The target is a LysR family transcriptional regulator from a Betaproteobacteria bacterium.

Target sequence, possibly a single domain of the protein: MLDLRDLHCFVTVYEVAGFAKAAERLNTVQSNVSARIRRLEMQIGAPLFERLHRSIRPTAKGDTLYRYAKPVLENVSALEVAIKGKNAA

Starting minibinder sequence: SFEGPLRYVRRRVEELRAAAKEAAAKRDHAALEEILKQIKELRHEAIAINSAAQSVLLSEEEKRAVMNRLLADFAVLENIWQEIVDVLDADAN

This is the structural model for those sequences.
């Protein structure tokens, strides 16, 4: 089963186009970001990013995963808001 | 069993670590770029090995053990990659 925290990490890497930038956004270390992405790649059986010298680019599988993962994460956020009610502000 | 393929990957990681250390010490950019290419290829091989292990009759514990060994190798490859990129970036600046 794919882990939601791994998916959140993946979506962040996808959107900011960098492991280091994603680690900063997520307030964690790059090694944790990398470990989560690699676990997803093993579970899916395909690379999700192509490593270029100074950058990364999503693979076709990465693009597909992003299309499905983004709405899932948005729905989880919406669920948390709905269940917790007036905790935000 | 998957011990052979797993030992192959581990051996390649150690070879790449040693090659990266030597090439970085020499500031040999061509060698560093070649090592980056080989890291990418080895990651694809490792993913294929894990996929093959998931498709055979092994216990869930055995499948997890294969995946965990390859994930440990990936962590080392990530460190090697970052060290190479740091050298290449420093020399470009």
């Amino acid at each position: 089963m794919l882990d939601l925290r791994d998916l959140h990490c993946f979506v962040t890497v996808y959107e900011v186009a960098g492991f280091a930038k994603a680690a900063e956004r997520l307030n964690t270390v790059q090694s944790n970001v990398s470990a989560r992405i690699r676990r997803l790649e093993m579970q899916i059986g395909a690379p999700l990013f192509e490593r270029l010298h100074r950058s990364i680019r999503p693979t076709a599988k990465g693009d597909t995963l992003y299309r499905y993962a983004k709405p899932v994460l948005e729905n989880v956020s919406a669920l948390e808001v709905a269940i917790k009610g007036k905790n935000a502000a | 069993s998957f011990e052979g393929p797993l030992r192959y990957v581990r051996r390649r990681v150690e070879e790449l670590r040693a090659a990266a250390k030597e090439a970085a010490a020499k500031r040999d950019h061509a060698a560093l770029e070649e090592i980056l290419k080989q890291i990418k290829e080895l990651r694809h091989e490792a993913i294929a090995i894990n996929s093959a292990a998931q498709s055979v009759l092994l216990s869930e514990e055995e499948k997890r053990a294969v995946m965990n060994r390859l994930l440990a190798d990936f962590a080392v490859l990530e460190n090697i990659w970052q060290e190479i990129v740091d050298v290449l970036d420093a020399d470009a600046n």

All structures and binding outcomes described here were computed, and none was measured.

The first design made the substitution L71K in helix 3 of the binder, where the leucine lay against target R38 and M42. It came out far behind the starting design in the prediction. The binder could not be placed on the target with confidence, so there were no new contacts to inspect. A lysine probably cost hydrophobic contact with the methionine while bringing a positive charge up to the arginine. The starting design remained the current lead.

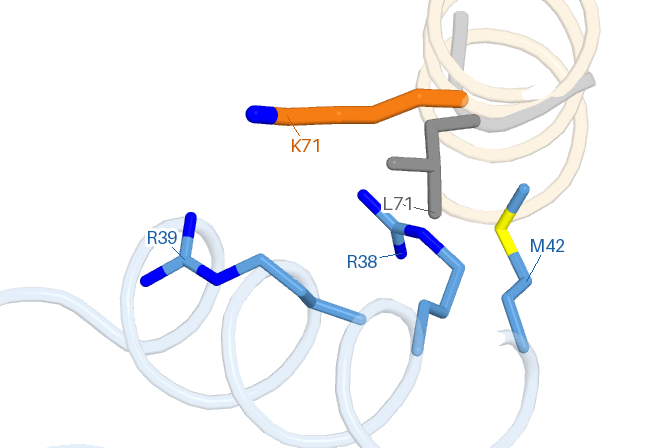
Close-up of L71K with target R38, R39 and M42, showing the old side chain in gray, the new one in orange and the target's residues in blue. Each close-up shows one of several predicted models, with close polar atoms joined by dashes; the text follows the consensus of the predictions, so the two can differ.

R43E reversed a charge in helix 2. The binder's arginine had formed a salt bridge with target E41, while also lying near the like charges of target R38 and R51. This design was far superior by the score. E43 formed salt bridges with both of those arginines. Elsewhere, binder M67 gained contact with target R39, and binder E78 lost its bridge to target R51. Turning repulsion into attraction was the likely source of the gain, and the R43E design became the current lead.

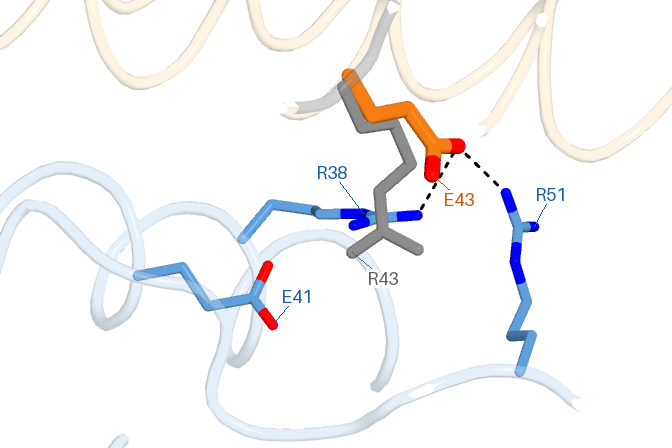
Close-up of R43E with target R38, E41 and R51.

In helix 3, binder W81 rested on target R51, and W81F gave it a smaller aromatic ring. The substitution was predicted to be harmful and was not kept. Phenylalanine still lay against the same arginine, so the contacts alone did not explain the loss. One possibility is that the broader, more electron-rich ring of tryptophan makes a better partner for an arginine side chain.

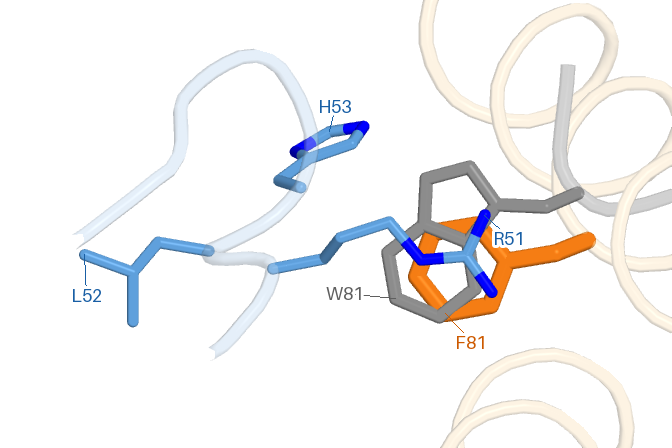
W81F shown beside target R51, L52 and H53.

V85F put an aromatic ring one turn farther along helix 3, in place of a valine that touched target H53. The result was far inferior to the current lead by the score. No reliable model of the complex emerged, leaving the cause uncertain, but the space beside the histidine may have been too tight for phenylalanine.

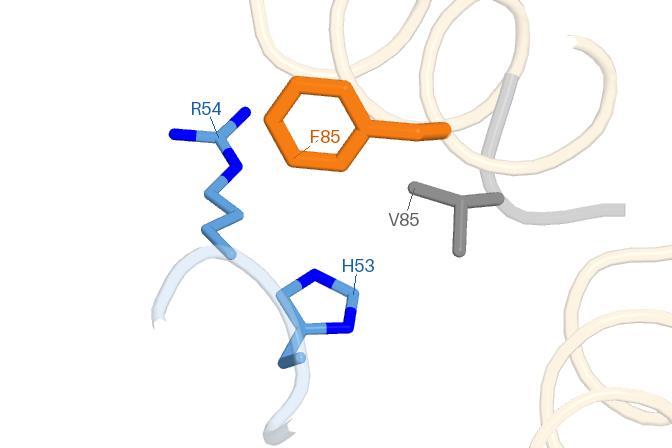
V85F shown beside target H53 and R54.

The next design, E43K, placed lysine where the binder's glutamate paired with target R38 and R51. It fell far behind in the prediction. K43 found no lasting partner on the target. Binder M67 lost contact with target R39, while binder E78 lost a hydrogen bond to target S34 and settled against target R38. As with the original arginine, a positive charge seemed poorly matched to this basic patch.

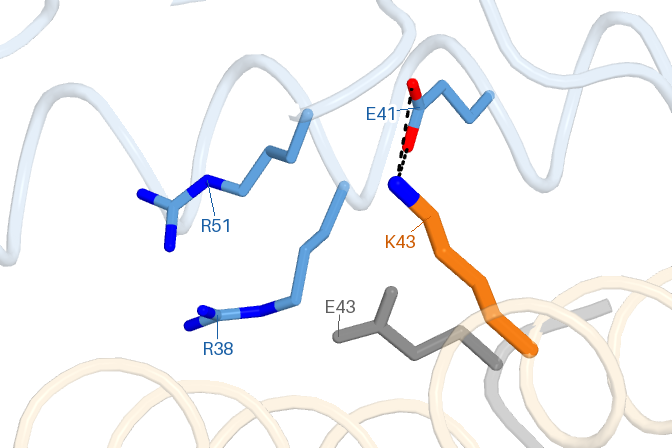
Close-up of E43K with target R38, E41 and R51.

Binder E78, in helix 3, made a hydrogen bond to target S34 and a salt bridge with target R38. Reversing its charge with E78R was predicted to be very harmful. The modelled complex was too uncertain for its contacts to be read. Most plausibly, an attraction to the target's arginines had become a repulsion, and the current lead kept its glutamate.

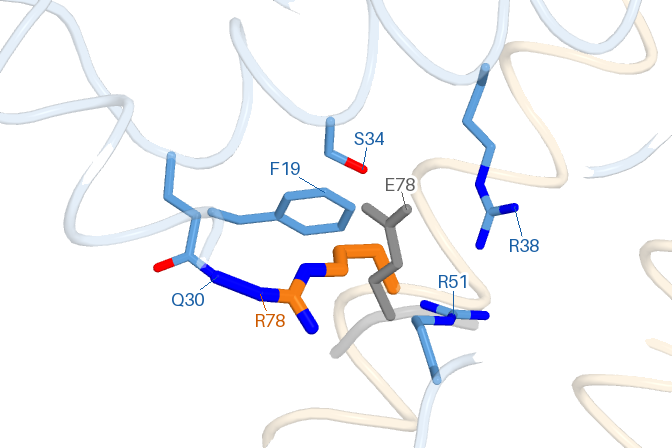
E78R among target F19, Q30, S34, R38 and R51.

E43Q exchanged the binder glutamate that bridged to target R38 and R51 for a neutral residue of nearly the same shape. By the score, this design was inferior to the current lead. Q43 held no persistent contact with the target, and binder M67 and L70 lost touch with target R39 and M42, respectively. The series at this position pointed to charge as the deciding property: relative to glutamate, the neutral amide was plainly worse, and lysine and arginine were much worse.

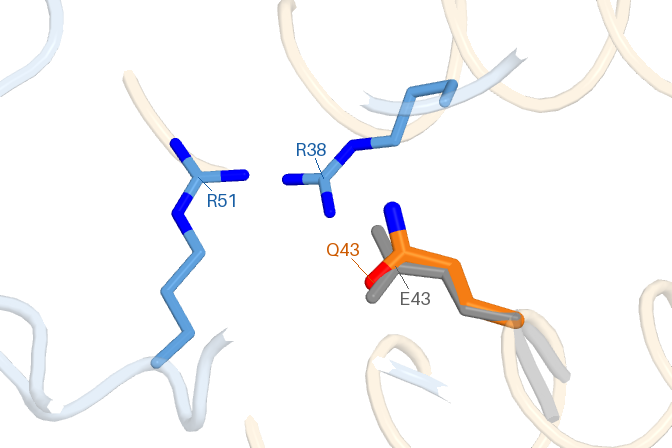
Close-up of E43Q with target R38 and R51.

F74M+W81E replaced two aromatic residues of helix 3 at once. Binder F74 had lain against target R38 and M42, and binder W81 against target R51. The pair came out far behind in the prediction and was dropped. M74 retained contact only with target R38, and E81 merely grazed target R51. Binder E43 also lost its bridge to target R51, and binder M67 parted from target R39. Thinner packing around the arginines may have been responsible, although this design could not separate the two substitutions.

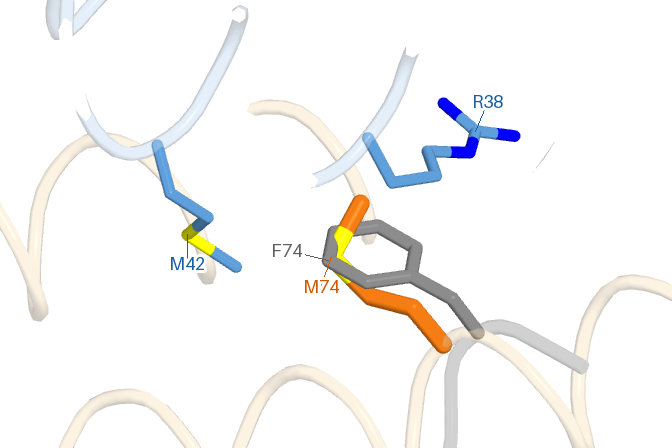
Close-up of F74M with target R38 and M42.

Near the end of helix 3, L88Y changed a leucine that sat against target H53. The prediction marked it as very harmful, so the leucine stayed. Tyrosine touched the same histidine, and the contacts offered no clear explanation. Its larger, more rigid side chain may simply have fitted less well.

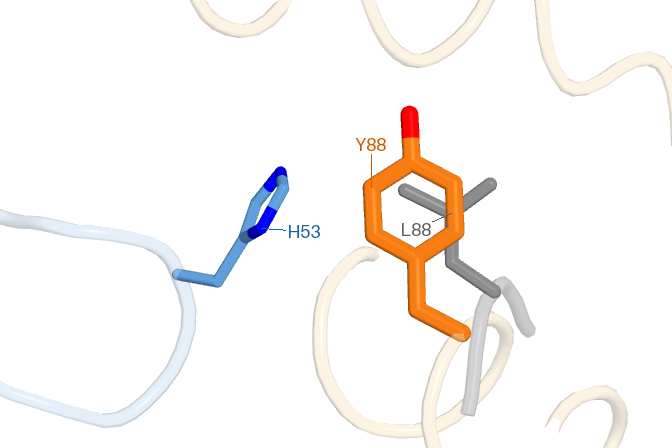
L88Y shown beside target H53.

K40Q+F74M altered both of the helices facing the target. In helix 2, binder K40 formed a salt bridge with target E50 and a hydrogen bond to the backbone of target R51. In helix 3, binder F74 contacted target R38 and M42. This design came out ahead in the prediction. Q40 gave up the salt bridge but preserved the backbone hydrogen bond, and M74 kept both of the phenylalanine's partners. Binder E78 regained its bridge to target R51 and packed against target S34, while binder M67 lost contact with target R39.

Removing a positive charge near target R51 may have helped, as may the flexibility of methionine, but neither substitution was tested alone. The result did suggest that methionine was tolerated at binder position 74 when W81 was present. Both substitutions joined R43E in the current lead.

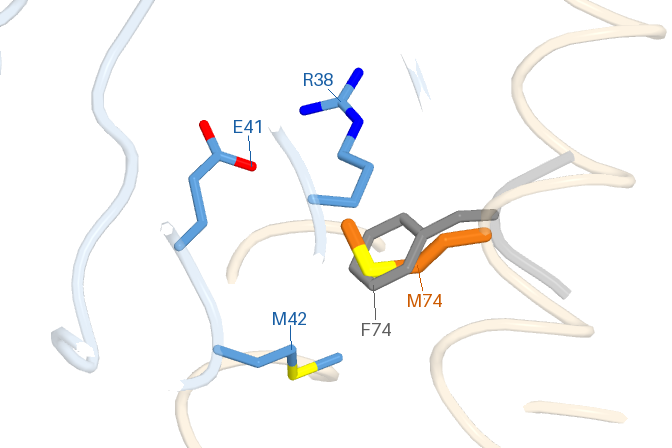
Close-up of F74M with target R38, E41 and M42.

Binder I47, in helix 2, nestled against target E41 and the target loop formed by G45, A46 and P47. With I47F, the design was far inferior by the score. Phenylalanine kept all those neighbors and reached target M42 as well, so lost contacts could not account for the result. Perhaps the ring matched the loop's shape less well than isoleucine did, since touching more residues need not mean fitting better.

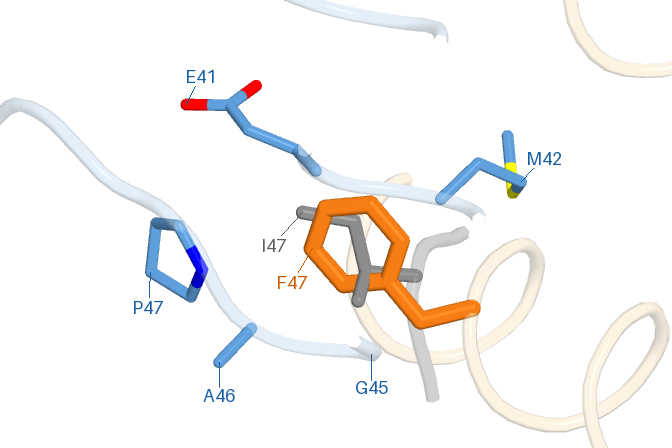
I47F among target E41, M42, G45, A46 and P47.

E78D+W81E shortened one acidic side chain in helix 3 and introduced another. In the current lead, binder E78 touched target S34 and bridged to target R38 and R51, with binder W81 also resting on R51. The combination was predicted to be harmful. D78 preserved the salt bridges, and E81 both contacted and bridged to target R51. However, binder E43 lost its own bridge to that arginine as it packed against target R38, and binder L70 and V85 lost contact with target M42 and H53, respectively. The added acid may only have competed for an arginine that already had partners, though the loss could not be assigned to either substitution.

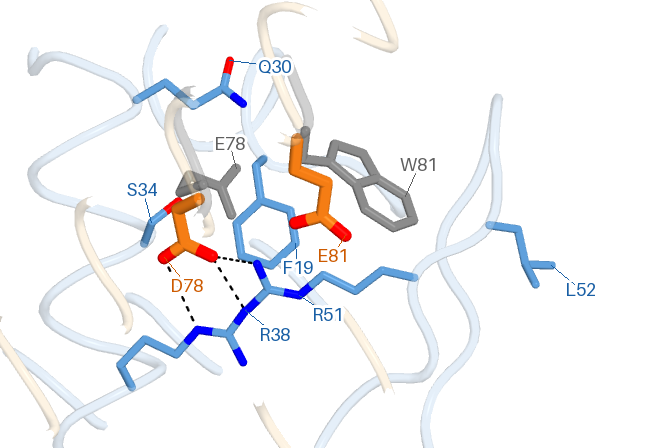
E78D+W81E among target F19, Q30, S34, R38, R51 and L52.

W81F was then made in the current lead, which now carried K40Q and F74M and still had its tryptophan against target R51. The design came out behind in the prediction. As before, phenylalanine kept that contact. The same outcome in two backgrounds strengthened the inference that the larger ring contributed something of its own.

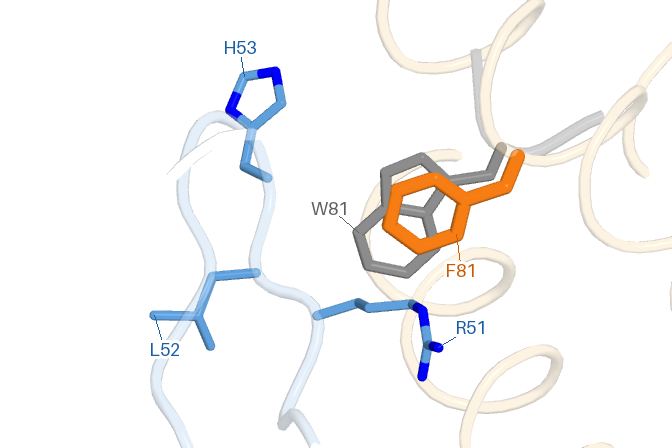
Close-up of W81F with target R51, L52 and H53.

K21E reversed the charge of a binder residue in helix 1 that had no regular contact with the target. It was predicted to be harmless, scoring about level with the current lead, and was not carried forward. The glutamate did not engage the target either. Added negative charge apparently brought little benefit without a partner nearby.

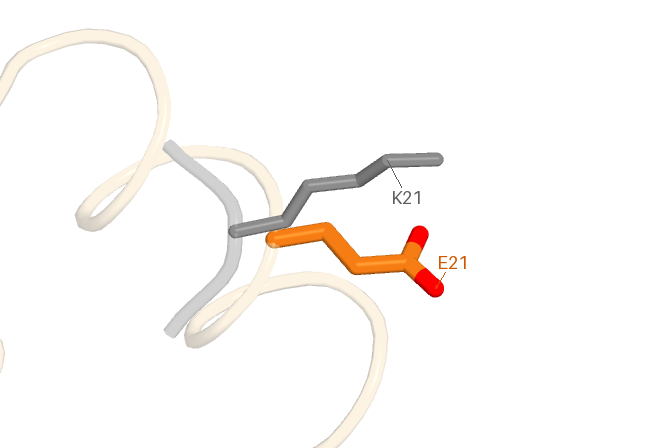
Close-up of K21E, with no target residue near enough to be drawn.

In N50F+Q82T, the first substitution replaced a helix 2 asparagine that lay against target M42 and hydrogen bonded to its backbone. The second replaced a helix 3 glutamine that only brushed target Q30. The score was essentially unchanged, and the current lead stood. F50 stayed against the methionine without the hydrogen bond, and T82 had no stable partner. Binder Q54 formed hydrogen bonds to the backbone of target M42 and Q43, binder I47 reached target M42, and binder E78 lost its packing against target S34. These gains and losses may have roughly cancelled.

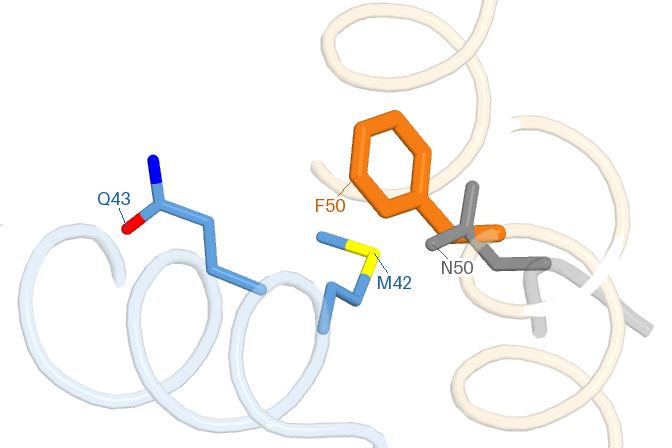
N50F shown beside target M42 and Q43.

V85D placed a short acidic side chain in helix 3, where the binder's valine met target H53. The substitution was predicted to be helpful. D85 remained against the histidine and added a hydrogen bond to it. Binder W81 gained contact with target L52, and binder Q82 settled onto target Q30, although binder E43 lost its bridge to target R51 and binder M74 lost contact with target M42. Taken with the valine and phenylalanine results, this suggested a site suited to a compact residue, preferably one able to accept a hydrogen bond. V85D was added to the current lead.

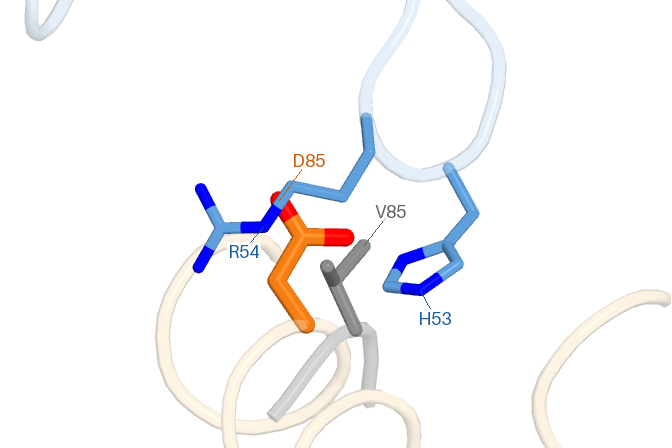
Close-up of V85D with target H53 and R54.

Q82D+D85V moved the aspartate one turn back along helix 3 and restored the valine. Binder Q82 had rested on target Q30, and binder D85 had touched and hydrogen bonded to target H53. This design was inferior by the score. D82 made no sustained contact, while V85 lay against target H53 and R54 without a hydrogen bond. Binder E33 and W81 gained hydrogen bonds to target H53, the latter to its backbone, and binder E43 recovered its bridge to target R51. Against that, binder L36 lost contact with target H53, and binder E78 lost a hydrogen bond to target Q30 and its packing against target S34. Undoing V85D probably contributed to the decline, but the share due to Q82D was unresolved.

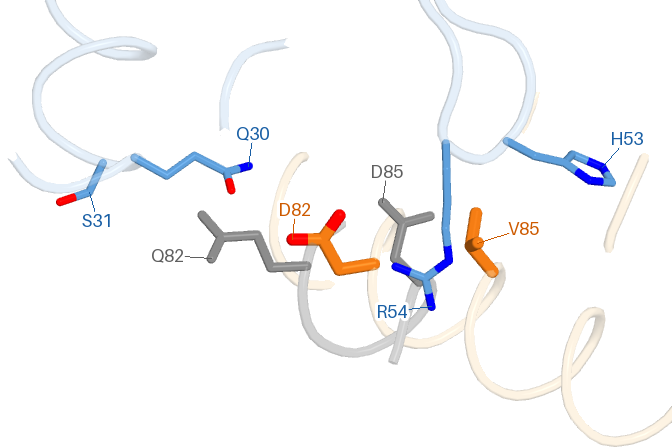
Q82D+D85V among target Q30, S31, H53 and R54.

The best design overall was therefore K40Q+R43E+F74M+V85D. It was far superior to the starting design by the score, and its interface was predicted with confidence.

Final sequence: SFEGPLRYVRRRVEELRAAAKEAAAKRDHAALEEILKQIQELEHEAIAINSAAQSVLLSEEEKRAVMNRLLADMAVLENIWQEIDDVLDADAN

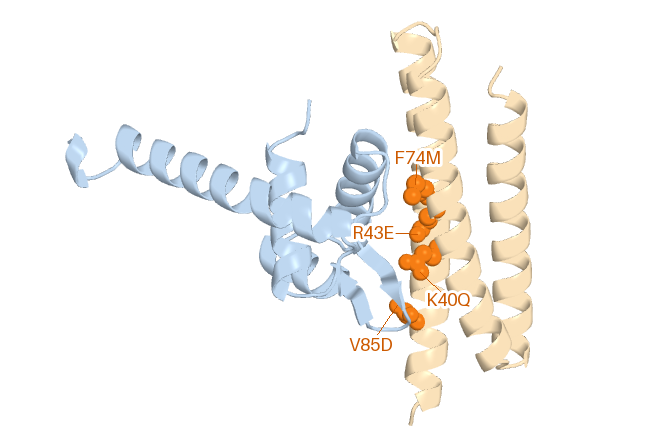
The whole final complex, with the target in pale blue, the binder in pale orange and the side chains that differ from the start as orange spheres.

Taken together, the predictions favored a binder that used helices 2 and 3 to meet the target's basic residues with well-placed acids. The clearest preferences were for glutamate at binder positions 43 and 78, facing target R38 and R51, and for aspartate at position 85, hydrogen bonded to target H53. Binder D86 and D89 also paired with target R54 in the final model, though neither was varied.

Around these polar contacts, the predictions favored aliphatic packing: binder I47 on the target loop from G45 to P47, binder L71 on target R38 and M42, and binder L88 on target H53. Tryptophan was preferred at binder position 81, against target R51 and L52. Binder Q40, bonded to the backbone of target R51, and binder M74, against target R38, were supported only as a pair. The changes to avoid, according to the predictions, were positive charge at binder positions 43, 71 and 78, a neutral amide at 43, a smaller ring at 81, and bulky aromatic side chains at 47, 85 and 88.